Designing a small binder for archaeal elongation factor 1-beta

How does a small protein hold on to a surface that is partly oily and partly charged? This site on archaeal elongation factor 1-beta mixes hydrophobic side chains with acids and a lysine, spread over strands and loops. A binder has to cover the oily parts without stranding the charges away from water. All structures and outcomes here come from computation, and none has been measured.

The target sequence is MARVIVTLKVMPSDPSVDLDKISKEAEKIISDFEGTIMENTKQPIGFGLVALHIKFNMDENKGSTDPIEDLIKQAEGVESVEVIAISRAFG

The starting binder, 90 residues long, is SRSIDEVLRKPPGIPSGEEEEEALRIWARVLIRLARESGKSLEEIGRRWRRAILEDIREKDYSEEELRRYRRLMREMARVVREEARRQGQ

Backbone model:
Amino acid sequence: MARVIVTLKVMPSDPSVDLDKISKEAEKIISDFEGTIMENTKQPIGFGLVALHIKFNMDENKGSTDPIEDLIKQAEGVESVEVIAISRAFG
Amino acid sequence: SRSIDEVLRKPPGIPSGEEEEEALRIWARVLIRLARESGKSLEEIGRRWRRAILEDIREKDYSEEELRRYRRLMREMARVVREEARRQGQ
């Protein structure tokens, strides 16, 4: 059964947000949609801002990642969520 | 939200490439929010932001090329803040 691999870029709304709290909330949302976290890294972008790059896979039959993106965007301290990569998960 | 001093204390790195404009826009929104929440003018908050950058420059060992980029981004911030304030109806 094929899985899709998705990478999200989650931008904070200011440099002082609790990025670890945002990270845990995003992972919970992804897991609630039966996604499996593969990587979750902090990417400094400058001016004291740090983005999250969260890579996960999910069953391709679960449809769009839009609900996941919308819920993460609603989390406190999140400015934007962008899908920056999508691919199929084959060995 | 956090106080002006707490937000501005973060050592800024110098953004590069595709992330420069996004970083400027995020900070523009932060400065506008700080002005609203503190009751201070956007010009005063902008001056405090600039001072924090100048302190970072004095405390760090940036190359001349990095300093040129830093100064350019500081000048662009004023434009980006004005554009963002207009979008927000201020």

At the outset, the binder's second helix lies against target K9, M11, L49 and E79, while a binder loop and several helices gather around target F47. Every swap that follows is made in the binder.

Would I to M at position 26 bind the target better or worse than the starting design? Worse, by prediction. I26 sits on the second helix against target M11, L49 and E79, and with methionine the model cannot place the binder reliably. Both residues are hydrophobic, so the compact, branched shape of isoleucine may matter. We leave I26 alone.

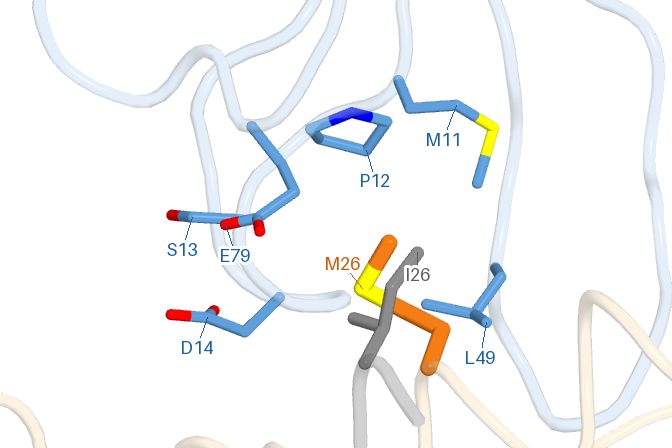
I to M at binder position 26 near target M11, L49 and E79, with the old side chain gray, the new one orange and target residues blue. The close-ups each come from a single predicted structure, whose polar contacts are dashed; a bond that most other predictions lack is treated as absent in the text.

S to L at position 16: keep or toss? Predicted binding is about the same, so serine stays. This loop residue has no consistent contact with the target, whereas leucine reaches target P44. Binder E22 also comes close to target E82, and repulsion between the two acids may offset the new hydrophobic contact.

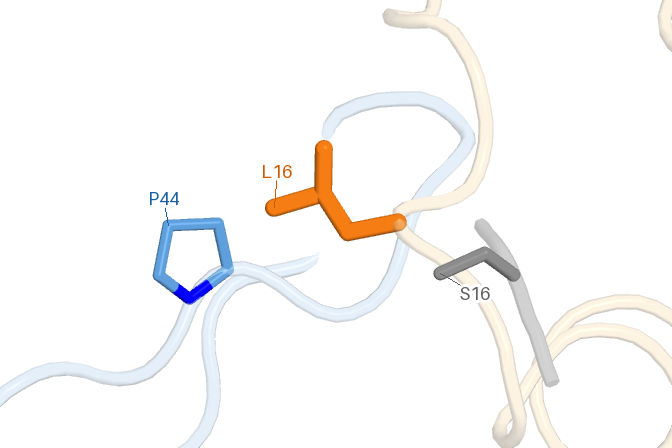
S to L at position 16 beside target P44, with the old binder laid onto the new pose.

Is E to M at position 19 a gain or a loss for binding? Seemingly a wash in the prediction, and we do not adopt it. On the second helix, E19 rests against target I45, and methionine extends that contact to G46 and F47. But binder E22 loses target M11 and binder L24 loses target F47, which looks like an even trade.

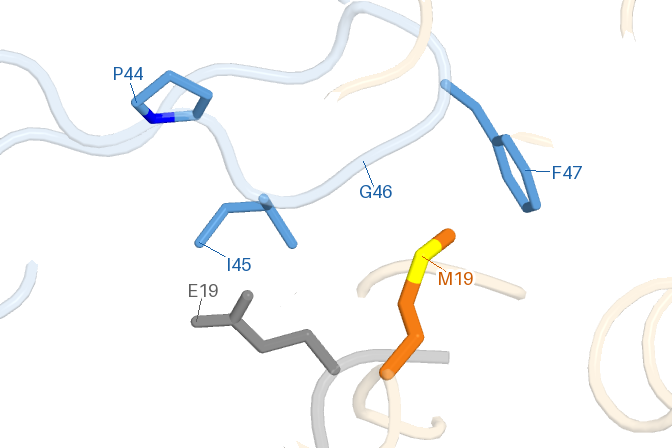
E to M at position 19, with target I45, G46 and F47.

Does T to replace isoleucine, that is, I to T at position 26, outperform the best design so far? No, it is predicted to underperform, and we drop it. The fit against target M11, L49 and E79 gives way to an uncertain placement of the binder. Threonine is branched like isoleucine but smaller and polar, so branching alone appears insufficient.

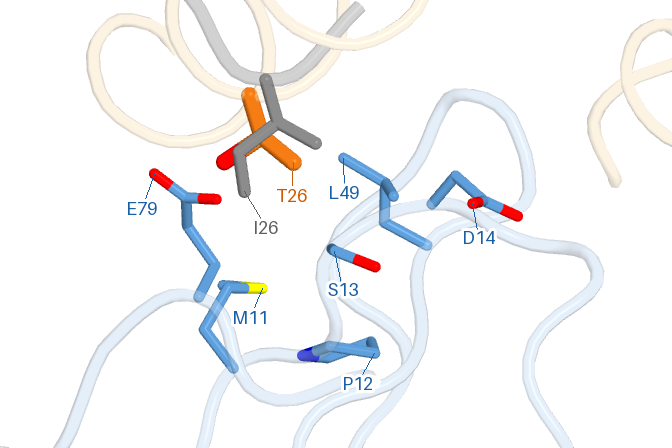
I to T at position 26, with target M11, L49 and E79.

Would R to L at position 29 bind better or worse? Neither: the predictions are about level, and arginine stays. R29, on the second helix, forms a salt bridge with target E79, which leucine only grazes. Binder R25, about one turn away, takes up the bridge instead and probably covers the loss.

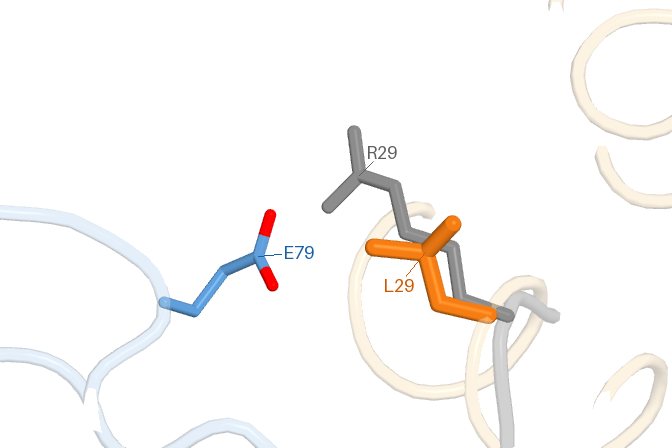
R to L at position 29, with target E79.

V to L at position 7: keep or toss? Keep, because predicted binding improves, and this becomes the best design so far. On the first helix, valine and leucine alike only brush target P15 and S16. The longer side chain may settle this helix more comfortably, but the contacts do not explain the gain.

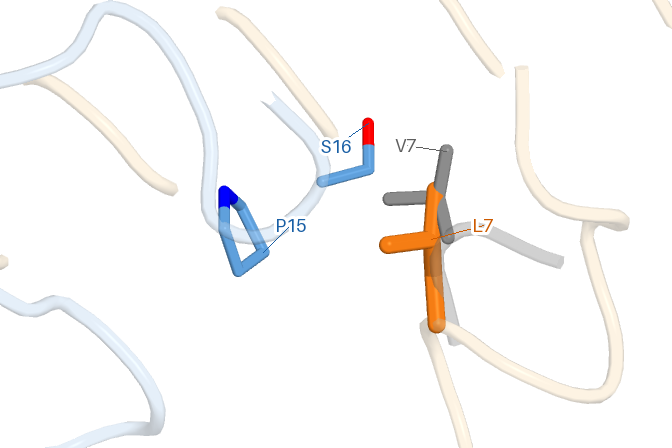
V to L at position 7, with target P15 and S16.

Is E to D at position 19 a gain or a loss? A predicted gain, and we carry it forward along with L7. In the design entering this step, E19 forms a salt bridge with target K9 and touches I45, and aspartate does both too. Elsewhere, binder L8 gains target F47 and binder P11 gains target P44 and G48, while binder Y70 loses F47. The shorter acid may shift how the binder sits while preserving the charge pair.

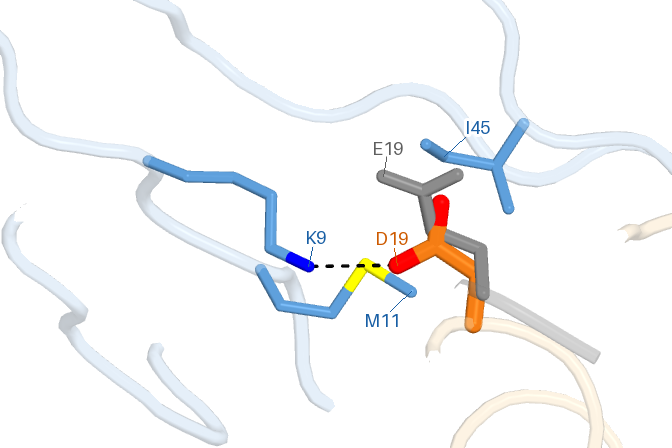
E to D at position 19, with target K9, M11 and I45.

Does A to G at position 23 outperform the best design so far? No, it is predicted to do far worse, so alanine stays. A23 makes only a faint contact with target L49, yet with glycine no dependable binding arrangement emerges. Glycine removes a methyl group and tends to loosen helices, so the swap may unsettle the second helix, which supplies much of the interface.

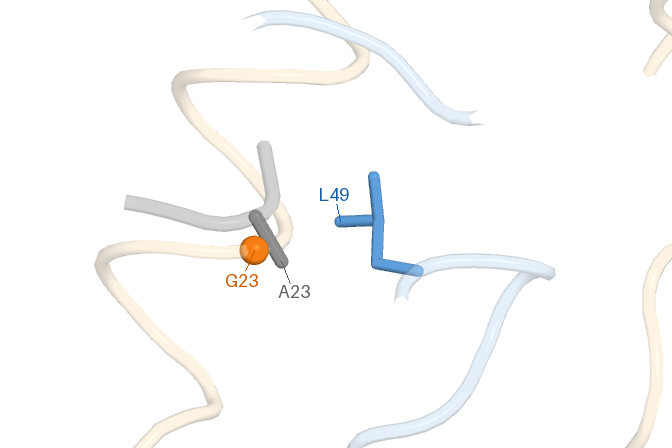
A to G at position 23, with target L49.

Would L to F at position 24 bind better or worse? Far worse, the model predicts, and we discard it. Leucine on the second helix lightly touches target F47, while phenylalanine holds no lasting contact with the target, and binder P11 loses target P44. The bulkier ring may disturb the binder's own packing.

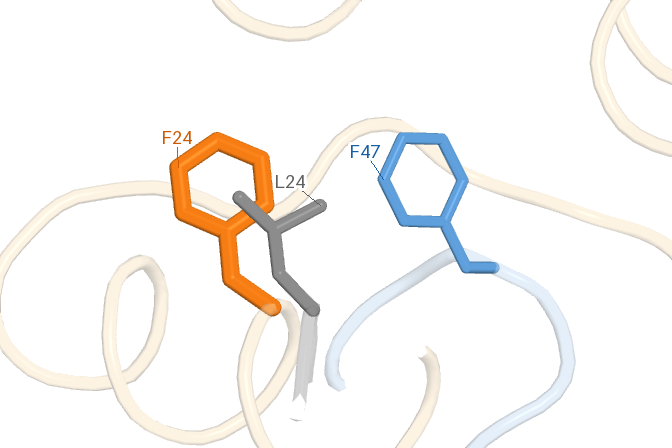
L to F at position 24, with target F47.

I to F at position 26: keep or toss? Toss, as predicted binding worsens sharply. Isoleucine here lies against target S13, L49 and E79, and with phenylalanine the binder's position becomes uncertain. A broad, rigid ring probably does not fit the space, however hydrophobic it is.

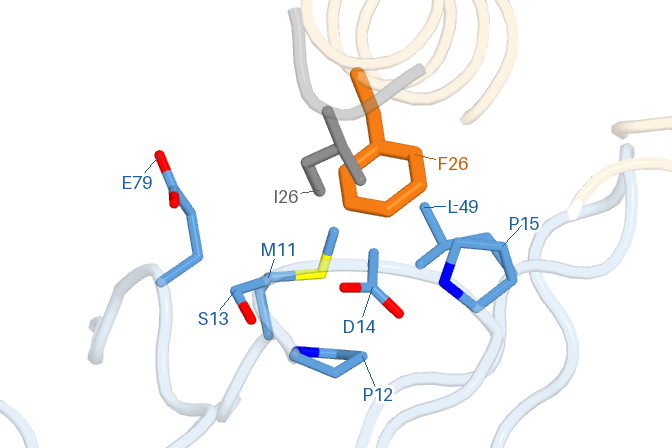
I to F at position 26, with target S13, L49 and E79.

Is P to M at position 12 a gain or a loss? A gain in predicted binding, so M12 joins L7 and D19 in the best design so far. The loop proline only skims target G46, whereas methionine lies against target F47, and its flexible, oily chain plausibly suits that ring. Binder R2 gains a hydrogen bond and close contact with target S16, and binder K10 meets target P15. Binder L8 loses F47 and binder P11 loses target P44 and G48, so the benefit may reflect a wider rearrangement.

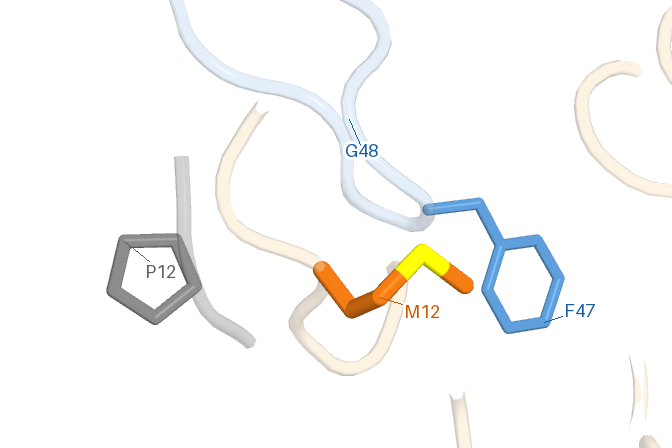
P to M at position 12 beside target F47 and G48, with the old binder laid onto the new pose.

Does I to N at position 26 outperform the best design so far? No, it falls far behind in the prediction and is rejected. Isoleucine nestles among target M11, S13, L49 and E79, and asparagine leaves the model unsure where the binder sits. A polar amide is likely costly beside methionine and leucine. Together with the earlier swaps here, this suggests that both shape and hydrophobicity count.

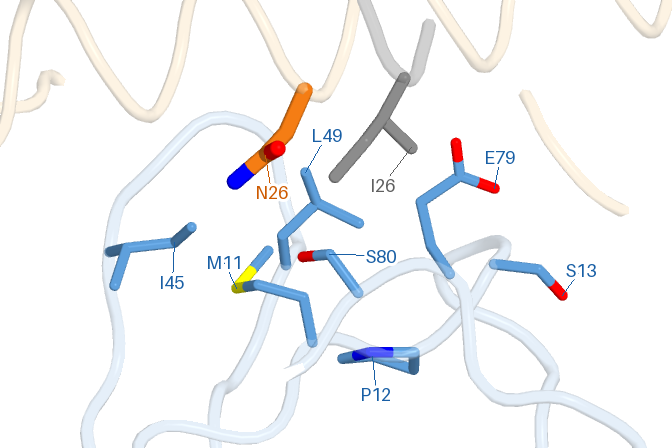
I to N at position 26, with target M11, S13, L49 and E79.

Would L to N at position 73 bind better or worse? Neither, as predicted binding hardly changes, and leucine stays. On the fourth helix, both side chains contact target F47. That a polar residue serves about as well suggests this side of the ring is less demanding.

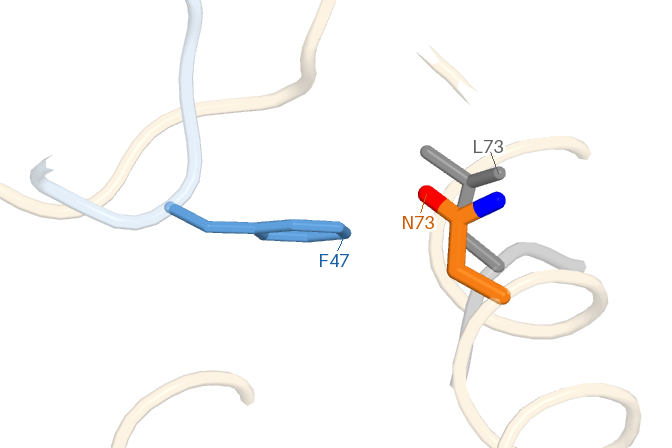
L to N at position 73, with target F47.

P to Y at position 15: keep or toss? Toss, because predicted binding drops steeply. Binder P15 lies in the loop against target G46 and F47. Tyrosine instead meets target P44, and its backbone hydrogen-bonds to that of target I45, as does the backbone of binder S16. Binder K10 gains a hydrogen bond to target P15 and binder I14 reaches F47, but binder A23 loses F47 and binder R29 loses its packing against target E79. The loop seems to rearrange at the expense of the second helix, and the added hydrogen bonds do not compensate.

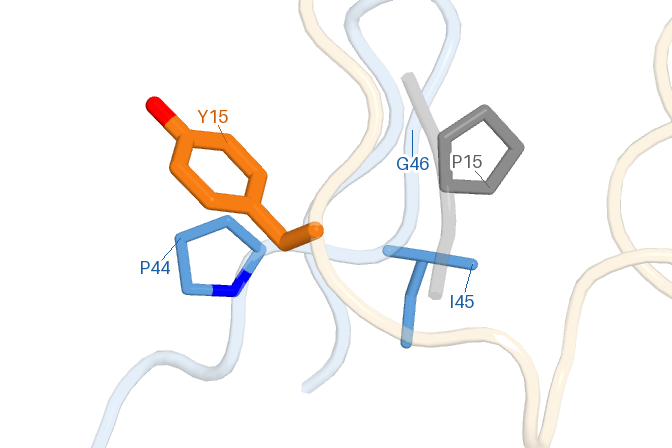
P to Y at position 15 beside target P44, I45 and G46, with the old binder laid onto the new pose.

Is L to R at position 7 a gain or a loss? A predicted loss, so we retain leucine. By this step L7 sits firmly against target P15 and S16, while arginine finds no stable contact. Binder R2 also loses target S16, and binder K10 loses target P15. A long, charged side chain seems less able than leucine to hold this end of the binder against the target loop.

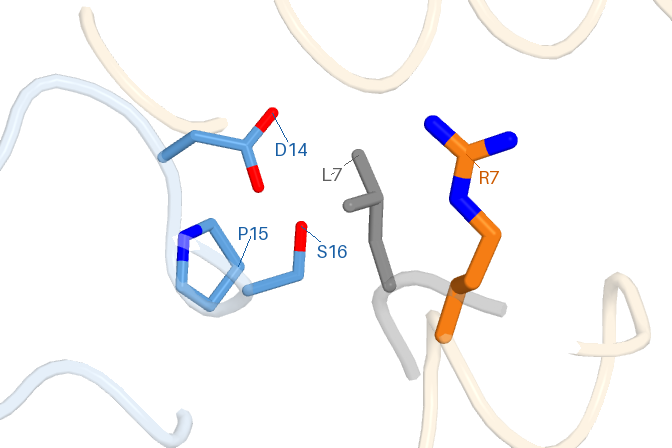
L to R at position 7, with target D14, P15 and S16.

Does D to P at position 19 outperform the best design so far? No, it is predicted to be far worse, and aspartate stays. Proline still touches target I45 but gives up the salt bridge with target K9. Binder P15 gains I45, while binder K10 loses target G48 and binder A23 loses target F47. Uncharged methionine is tolerated here in an earlier design, so charge may be only part of the story, with proline's rigid backbone probably contributing.

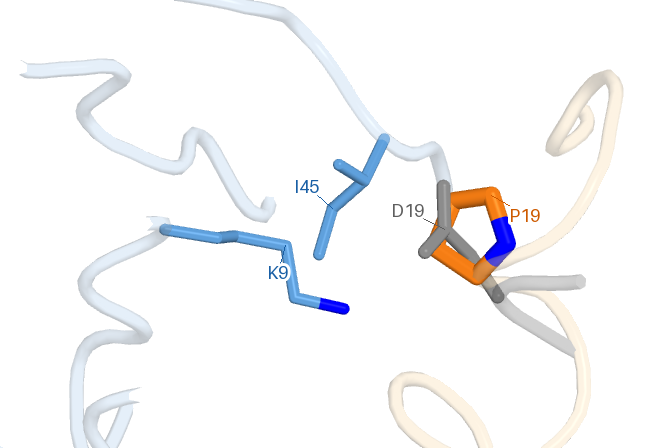
D to P at position 19, with target K9 and I45.

The best design overall carries V to L at position 7, P to M at position 12 and E to D at position 19. It is predicted to bind far better than the start, with a confidently modelled interface.

Its sequence is SRSIDELLRKPMGIPSGEDEEEALRIWARVLIRLARESGKSLEEIGRRWRRAILEDIREKDYSEEELRRYRRLMREMARVVREEARRQGQ

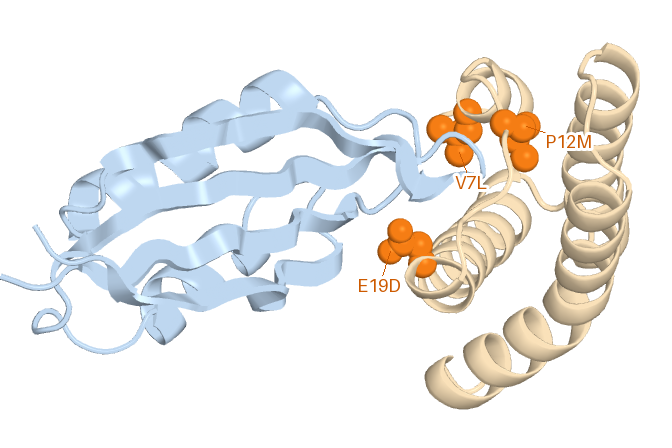
The whole final complex, with the target pale blue, the binder pale orange and the side chains that differ from the start as orange spheres.

So what does this target want? The predictions favor a largely hydrophobic enclosure for target F47, supplied by binder M12, P15, A23, L24, W27, W49, I53, Y70 and L73, with room for a polar residue at position 73. The backbones of binder P11 and G13 hydrogen-bond to target G48 and F47, and W27 also bonds to the F47 backbone, though these bonds are not tested individually. Beside target M11 and L49, isoleucine at binder position 26 beats every alternative tried, and against target P15 and S16, leucine is preferred at position 7.

Around these patches, the modelled charges pair up: binder D19 and E22 with target K9, R29 with target E79, and R33 with target D14. The short acid is favored at position 19, while R29 appears replaceable when R25 can stand in. The predictions argue against glycine at 23, proline at 19, arginine at 7, bulky aromatic rings at 15, 24 or 26, and polar or unbranched replacements for I26. They also suggest that a new contact is worth little if making it dislodges others.